# Tuning a minibinder against a bacterial Nudix hydrolase domain-containing protein

Target sequence: MPREPIPTWCFALVVVRKGDRFLLVQESKYGQPWYLPAGRVEAGESFVAAAVRETREEAGIPIRVTGLIRIEYSPSPAGARMRVIFLAEPTDDTPPKTEPDDESLGAAWVALDELPNYPLRGGEVVEVVTYIARGGAVYALELLQSEGTPFRAG

Starting binder: EETLEEVIEEAKKKIIEIAENGDVDKAEEYLKELQVEAWIKFQDEFDDDDPIFKDAEKFKPLRDLIKEYRKKQ

Co-folded model of the target and the binder:
């Protein structure tokens, strides 16, 4: 008999950077705080595809994912949470969404020194945005590959 | 039938027991695992993308308890 799968909830989070500004989304969730574009990876969807889709849905911004900031795997006996945090940039000058809908209340480009003016969901947004603004490590997107991708040196 | 509040109260007792035996690192490891288990069991009480280890309000009493024991070291 096949073994039962270990339930794993997968999320994509995105630091979208334009110059000295970062894309934040005001969520319709309780408290209506501002956060990174983020959401659950859907069935059959890659992490990169989820990052692009969530940013389009929540902020109205088309993006190109340019790198990996962190992969977080948090196990327990009953299952796990897995978060992948990407770096990205907008692909054009489409302004952030201003009209509320089912996905978000709106989005904005926010400079690091403007963050205190926004009701943020916890300290994580400030931490990640500051890390990137100060030249924090970003890894090649090629680190995240489909199974069967050939290994190539040099 | 167990509620999230009951899970948190039981976790406080276990953290105290572990930390009083001088192993705050093990207490923190227990807390990390508990936070994932509680999120899975009580998903209706959380948002999907809640940063459960740093900022989830429901777990703050447990995080604060760990901080208290860290100060004693």
């Amino acid at each position: 008999m096949p073994r039962e799968p270990i339930p794993t909830w997968c999320f994509a989070l995105v630091v979208v950077r334009k110059g000295d500004r970062f894309l934040l989304v005001q969520e319709s969730k309780y408290g209506q705080p501002w956060y990174l574009p983020a959401g659950r990876v859907e069935a059959g969807e890659s992490f990169v595809a989820a990052a692009v889709r969530e940013t389009r849905e929540e902020a109205g911004i088309p993006i190109r994912v340019t790198g990996l900031i962190r992969i977080e795997y948090s196990p327990s006996p009953a299952g796990a949470r897995m978060r992948v945090i990407f770096l990205a940039e907008p692909t054009d000058d489409t302004p952030p969404k201003t009209e509320p809908d089912d996905e978000s209340l709106g989005a904005a480009w926010v400079a690091l020194d403007e963050l205190p003016n926004y009701p943020l969901r916890g300290g994580e947004v400030v931490e990640v945005v500051t890390y990137i603004a100060r030249g924090g490590a970003v890894y090649a997107l090629e680190l995240l590959q489909s199974e069967g991708t050939p290994f190539r040196a040099g | 039938e167990e509620t999230l509040e009951e899970v948190i109260e039981e976790a406080k007792k276990k953290i105290i027991e572990i930390a009083e035996n001088g192993d705050v690192d093990k207490a923190e490891e227990y807390l990390k695992e508990l936070q994932v288990e509680a999120w899975i069991k009580f998903q209706d009480e959380f948002d999907d993308d809640d940063p459960i280890f740093k900022d989830a309000e429901k777990f703050k009493p447990l995080r604060d308890l760990i901080k208290e024991y860290r100060k004693k070291q």

Every structure and every effect on binding described here comes from computational prediction, not from measurement.

## Helix 2 and the acidic loop

Step 1. The binder's I40, in helix 2, rests against target W9, A78 and G79. Does I40->V undermine what the starting design does well?

Prediction: No, it keeps pace. Valine reaches the same residues, so this hydrophobic contact seems to tolerate a slightly smaller side chain. The starting design remains the parent, the best so far and the base for the next substitution.

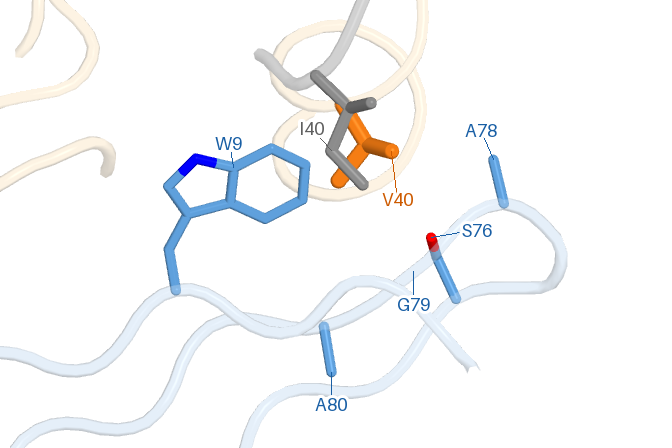
I40->V beside target W9, A78 and G79, with the old side chain gray, the new one orange and target residues blue. Here and below, any dashes link polar atoms that lie close in one sampled model; the discussion ignores those that don't recur across predictions.

Step 2. The binder's E37 hydrogen-bonds to target S76 and the A78 backbone, while its loop residue D48 touches F11, pairs with R40 and bonds to R81. How does E37->D/D48->E affect recognition?

Prediction: Recognition improves, making this the parent. D37 keeps those hydrogen bonds and settles against target S76 and P77. E48 only grazes F11 and R40, but the binder's D49 gains a salt bridge with R40. The shorter acid at 37 may fit more snugly, though neither substitution is tested alone.

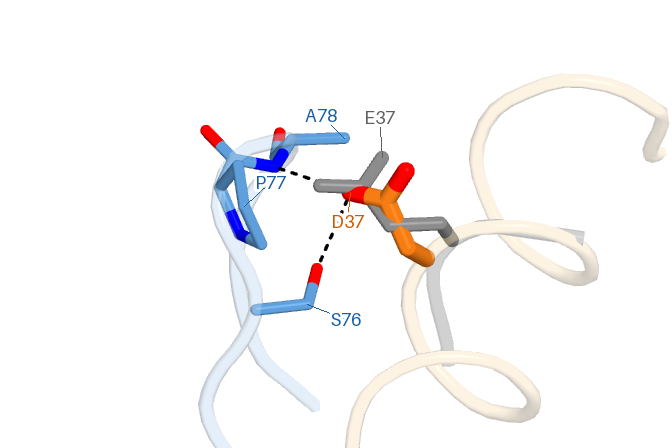
E37->D beside target S76, P77 and A78.

Step 3. The binder's E5, in helix 1, makes no lasting contact, and its loop residue I52 lies against target Y35 and R121. Does E5->K/I52->D retain, exceed or fall short of the parent's binding?

Prediction: It exceeds it, and both substitutions carry forward. K5 stays clear of the target. D52 keeps Y35, forms a salt bridge with R83 and bonds to R121 through its backbone, although it sits near the like-charged E124. The binder's K54 now pairs with E124. A polar residue plausibly suits these arginine-rich surroundings, but the change at 5 could also contribute.

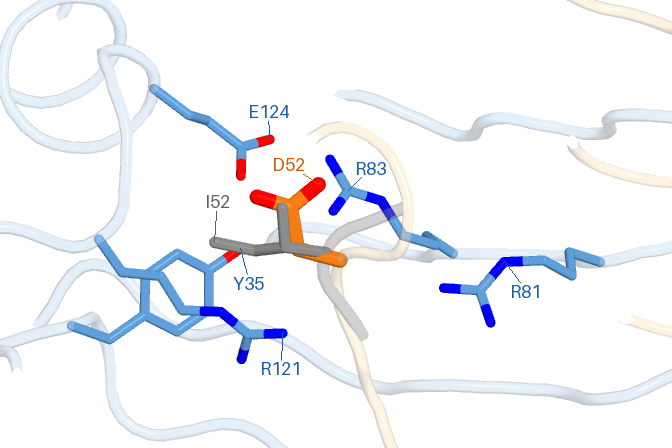
I52->D among target Y35, R83, R121 and E124.

Step 4. The binder's loop residue F53 leans on target R81. Does F53->I weaken the parent's hold?

Prediction: No, it builds on it and becomes the parent. Isoleucine still meets R81, and the binder's D55 gains contact with target R121, while helix 2 loses some contact with S76 and P77. This substitution alone earns the gain, though the contacts do not clearly explain it.

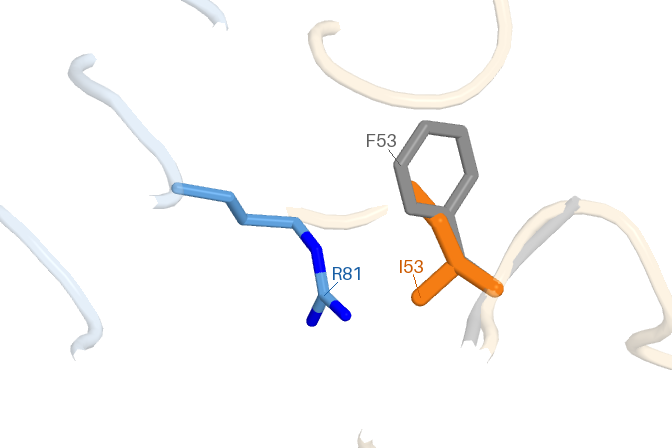
F53->I beside target R81.

Step 5. In the parent, D37 bonds to target S76, E48 now pairs with R40, D52 touches Y35, and K54 pairs with E124. What does D37->P/E48->R/D52->I/K54->F do to recognition?

Prediction: Recognition suffers badly, so the parent stays. P37 loses the hydrogen bond, R48 keeps only a backbone bond to target R40, and F54 makes no stable contact. I52 lies against Y35 and R121. The lost salt bridges are plausible causes, as is proline's tendency to disturb helices.

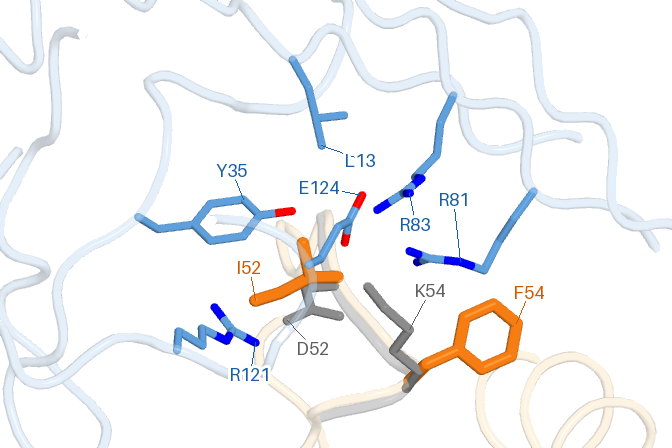
D52->I/K54->F near target Y35, R121 and E124.

Step 6. The binder's V36, in helix 2, touches target S74, and its K54 lies along E124 in a salt bridge. How does V36->A/K54->F compare with the parent in binding?

Prediction: It falls far short and is dropped. A36 hardly reaches S74, and F54 again finds no partner. Two large setbacks sharing K54->F suggest that the lysine matters, although the smaller side chain at 36 may share the blame.

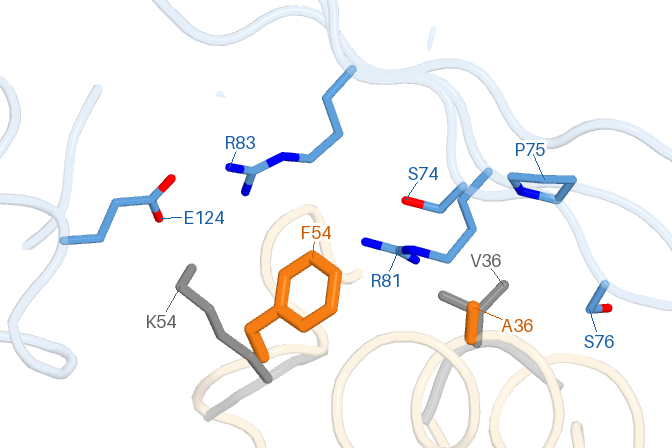
V36->A/K54->F near target S74 and E124.

Step 7. The binder's D37 bonds to target S76, I40 covers W9 and A78 through A80, E48 pairs with R40, and I53 meets R81. Does D37->E/I40->V/E48->R/I53->E undercut this interface?

Prediction: Yes, severely, and the parent stands. The variant cannot be placed reliably on the target, so its contacts are unknown. Earlier designs accommodate E37 and V40, which casts tentative suspicion on the charge reversal at 48 and the new charge at 53.

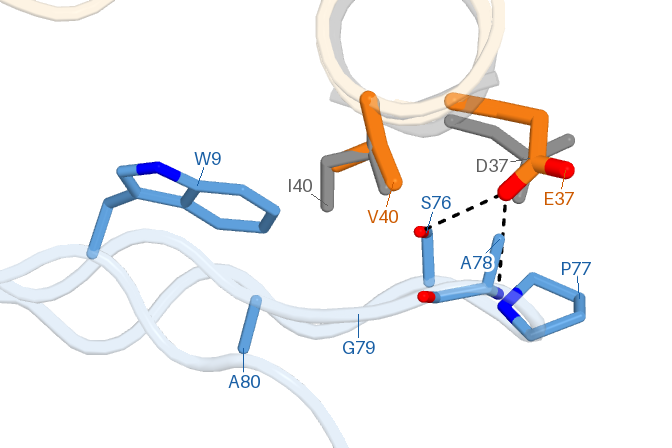
D37->E/I40->V near target W9, S76 and A78.

Step 8. The binder's Q43, in helix 2, touches target W9, while E48 engages R40, I53 meets R81 and D55 meets R121. How well is the target recognised after Q43->E/E48->D/I53->T/D55->E?

Prediction: Much less well, and nothing is kept. Each new residue retains its partner, but the binder's D49 loses its salt bridge with target R40, and its K41 leaves A78. Charge beside W9 or a more polar residue at 53 may be costly, yet the contacts only partly explain so large a drop.

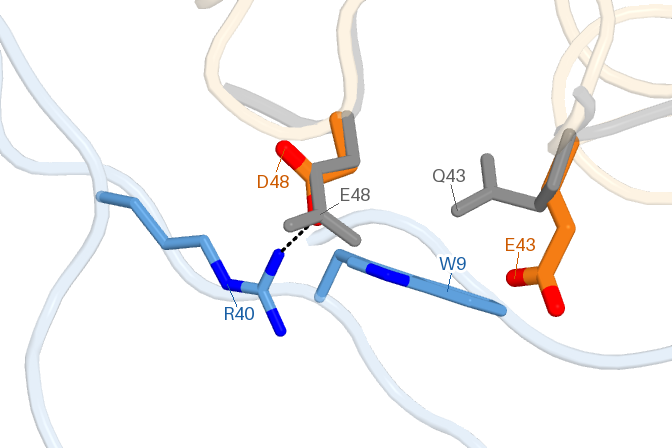
Q43->E/E48->D beside target W9 and R40.

Step 9. The binder's K13, in helix 1, has no regular partner. Its D52 touches target Y35 near E124, D55 meets R121, and A56 brushes R121. Does K13->N/D52->N/D55->E/A56->H match, beat or trail the parent's binding?

Prediction: It roughly matches it, leaving the parent in place. N52 keeps target Y35 and hydrogen-bonds with R121, E55 extends to G122, and N13 and H56 add little contact. Position 52 may need polarity more than charge.

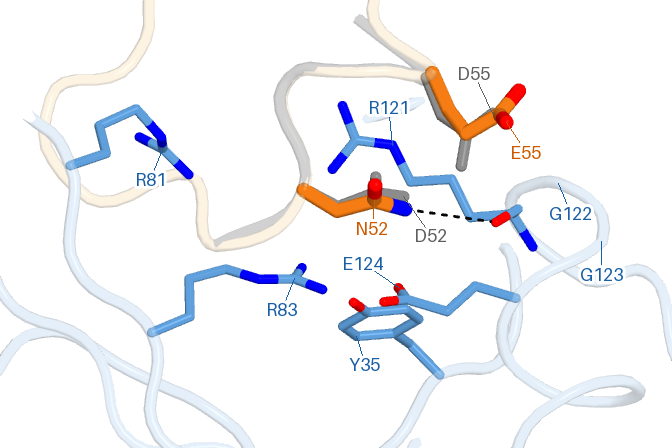
D52->N/D55->E near target Y35, R121 and G122.

## Around loop position 51

Step 10. The binder's P51 nestles against target Y35 and A38, its backbone bonded to R81 and R83. Its K41, in helix 2, touches A78. Does K41->F/P51->Q compromise the fit?

Prediction: Yes, greatly, and the parent is kept. No trustworthy binding arrangement emerges. Proline's rigid ring may hold the loop in shape for those backbone bonds, but the substitution at 41 cannot be excluded as a cause.

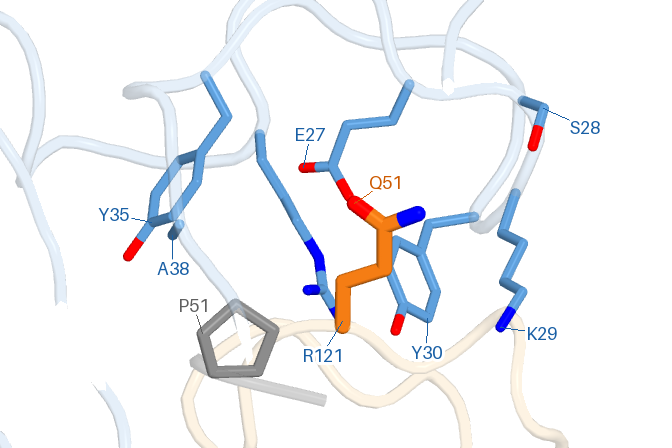
P51->Q near target Y35 and A38, with the variant laid onto the parent's pose.

Step 11. The binder's W39, in helix 2, contacts target W9, F11 and R81, while P51 sits by Y35 and A38. What happens to recognition with W39->E/P51->F?

Prediction: Recognition drops sharply, and the variant is set aside. E39 still touches target W9 and R81 and forms salt bridges with R40 and R81. F51 meets F11 but loses proline's contacts and backbone bonds. New charge pairs apparently cannot offset the combined loss of tryptophan's broad surface and proline's fit.

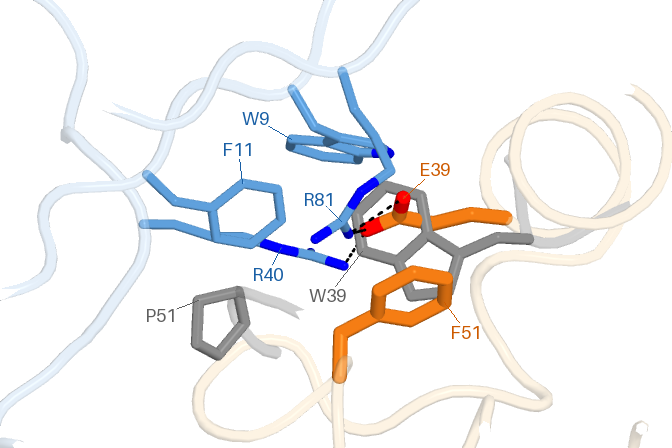
W39->E/P51->F near target W9, F11, R40 and R81, with the parent laid onto the new pose.

Step 12. The binder's I40 and Q43 both touch target W9, its D47 engages K29 and Y30, and its D49 pairs with R40. Where does I40->L/Q43->K/D47->E/D49->Y stand against the parent in binding?

Prediction: Far below it, so the parent continues. L40 loses target W9, which K43 still touches. E47 keeps the K29 salt bridge but not the Y30 hydrogen bond. Y49 reaches W9 and hydrogen-bonds to R40, yet neither 48 nor 49 now forms a salt bridge there. Poorer charge pairing and looser packing at 40 may both contribute.

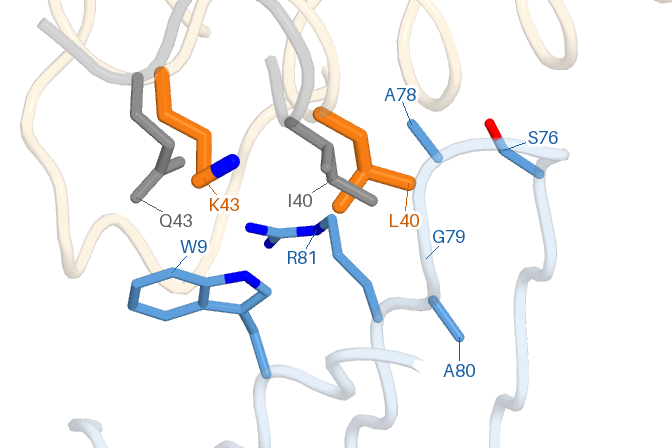
I40->L/Q43->K near target W9, A78 and G79.

Step 13. Consider the binder's P51 alone, with its contacts to target Y35, A38, R81 and R83. Does P51->Y undermine the parent's binding?

Prediction: Yes, it undermines it and is not kept. Tyrosine retains Y35, A38 and the bond to R83, and adds F11 and a hydrogen bond to E27, but loses the backbone bond to R81. Extra contacts need not mean a better fit. As with glutamine and phenylalanine, the missing ingredient may be proline's compact, rigid shape.

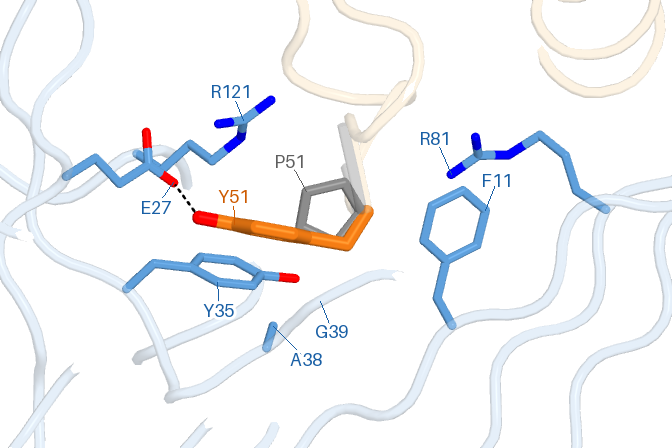
P51->Y among target F11, E27, Y35, A38 and R81.

Step 14. The binder's D37 bonds to target S76, E48 and D49 both pair with R40, and I53 meets R81. How does D37->A/E48->K/D49->N/I53->L influence recognition?

Prediction: Recognition suffers heavily, and the parent holds. A37 scarcely reaches target S76, while L53 still meets R81. K48 and N49 stay by R40 without salt bridges. Removing acids beside an arginine is a likely cost, entangled here with the lost hydrogen bond at 37.

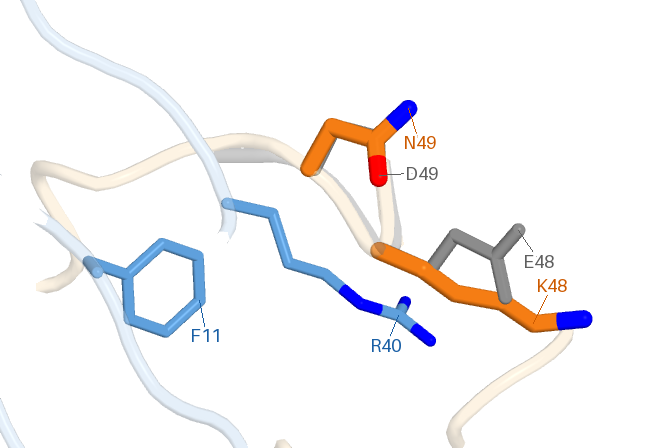
E48->K/D49->N near target F11 and R40.

Step 15. The binder's E48 pairs with target R40, and its K54 with E124. Does E48->G/K54->R retain, exceed or fall short of the parent's binding?

Prediction: It falls short and is discarded. G48 keeps just the backbone bond to R40. R54, though still positive, makes no lasting contact, and a new salt bridge from the binder's D55 to target R121 does not make up the difference. Charge alone seems insufficient at 54, although glycine could also loosen the loop.

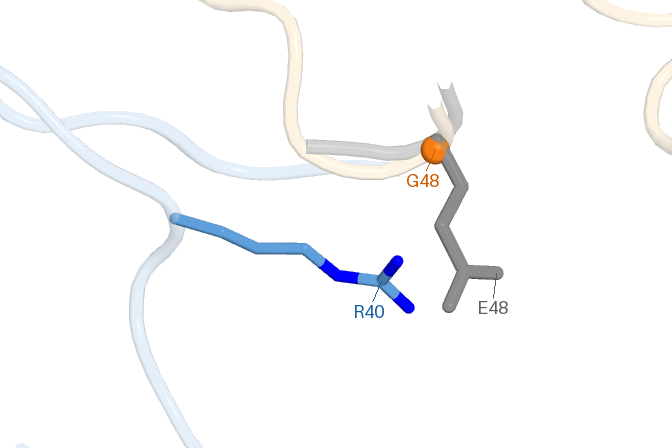
E48->G beside target R40.

## The helices and the loop's far end

Step 16. The binder's P61, in helix 3, has no stable contact with the target. Does P61->E erode the parent's binding?

Prediction: No, it keeps pace, and the parent is unchanged. Glutamate makes no contact either, which probably explains the indifference.

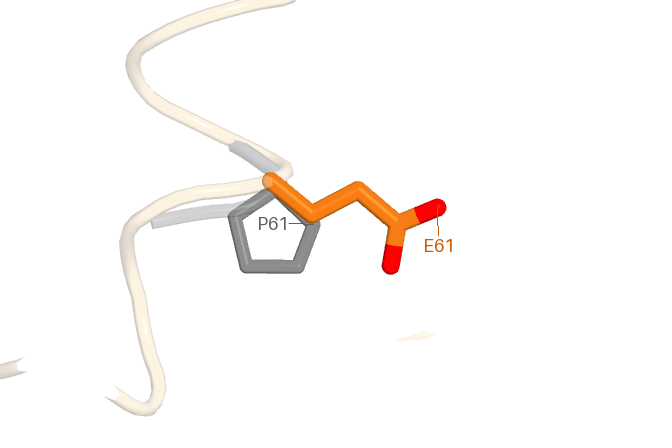
P61->E, with no target residue close enough to draw.

Step 17. In the parent's helix 2, E33, L34 and F42 lack consistent partners, while Q43 touches target W9. What is the effect of E33->I/L34->F/F42->H/Q43->M on recognition?

Prediction: Recognition improves, and this becomes the parent. I33 reaches target S76, M43 lies against W9, and the binder's V36 shifts from S74 to S76, A80 and R81. F34 and H42 stay out of contact. Nonpolar side chains at 33 and 43 may seat the helix better, but no single substitution can be credited.

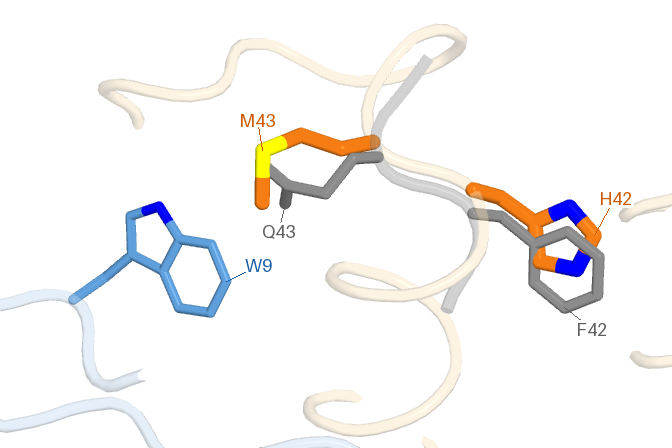
F42->H/Q43->M near target W9.

Step 18. In this parent, D52 touches target Y35 and forms a salt bridge with R121 near E124, while A56 has no firm contact. Does D52->N/A56->N hold, raise or lower binding?

Prediction: It holds about level, so the parent stays. N52 keeps Y35 and the backbone bond to R121, and N56 only skims R121. Losing the salt bridge may be balanced by relief from repulsion with E124, consistent with step 9.

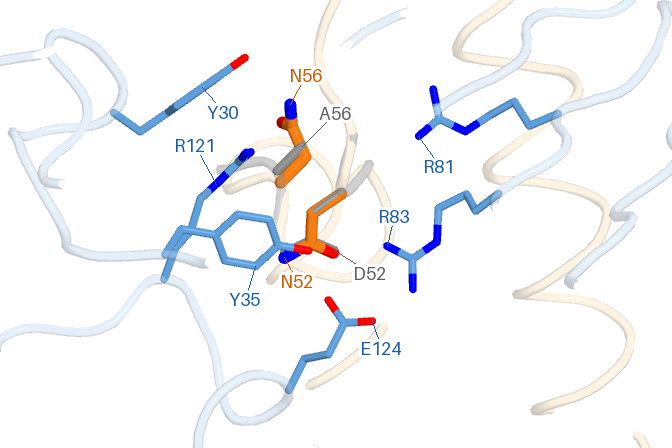
D52->N/A56->N near target Y35, R121 and E124.

## What this target wants

The best design comes from step 17 and also carries the substitutions of steps 2, 3 and 4. It is predicted to bind far better than the starting design, with a confidently modelled interface.

Final binder: EETLKEVIEEAKKKIIEIAENGDVDKAEEYLKIFQVDAWIKHMDEFDEDDPDIKDAEKFKPLRDLIKEYRKKQ

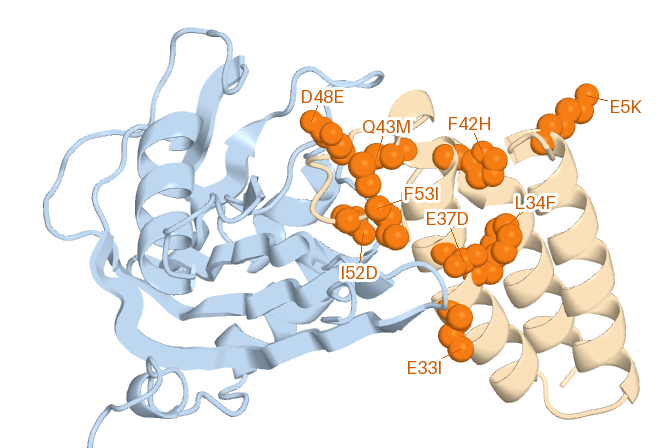
The final complex, with the target pale blue, the binder pale orange and side chains that differ from the start as orange spheres.

Along binder helix 2, the predictions favor hydrophobic side chains against target W9 and the stretch from S76 to R81: I33, V36, W39, M43, and isoleucine or valine at 40. Among them, D37 supplies hydrogen bonds to target S76 and the A78 backbone.

In the binder's loop, they favor acids from 47 to 50, facing target K29, R40 and R121. Next come proline at 51, a small polar residue such as aspartate or asparagine at 52, isoleucine at 53 against target R81, and lysine at 54 for target E124. The preferences at 51 and 53 have support from single substitutions, while most others are inferred from combinations.

The predictions argue against replacing the binder's P51 or K54, removing or reversing the negative charge facing target R40, and putting charged residues at 39 or 43 beside target W9. They do not reward added bulk or new salt bridges when these come at the expense of the loop's fit.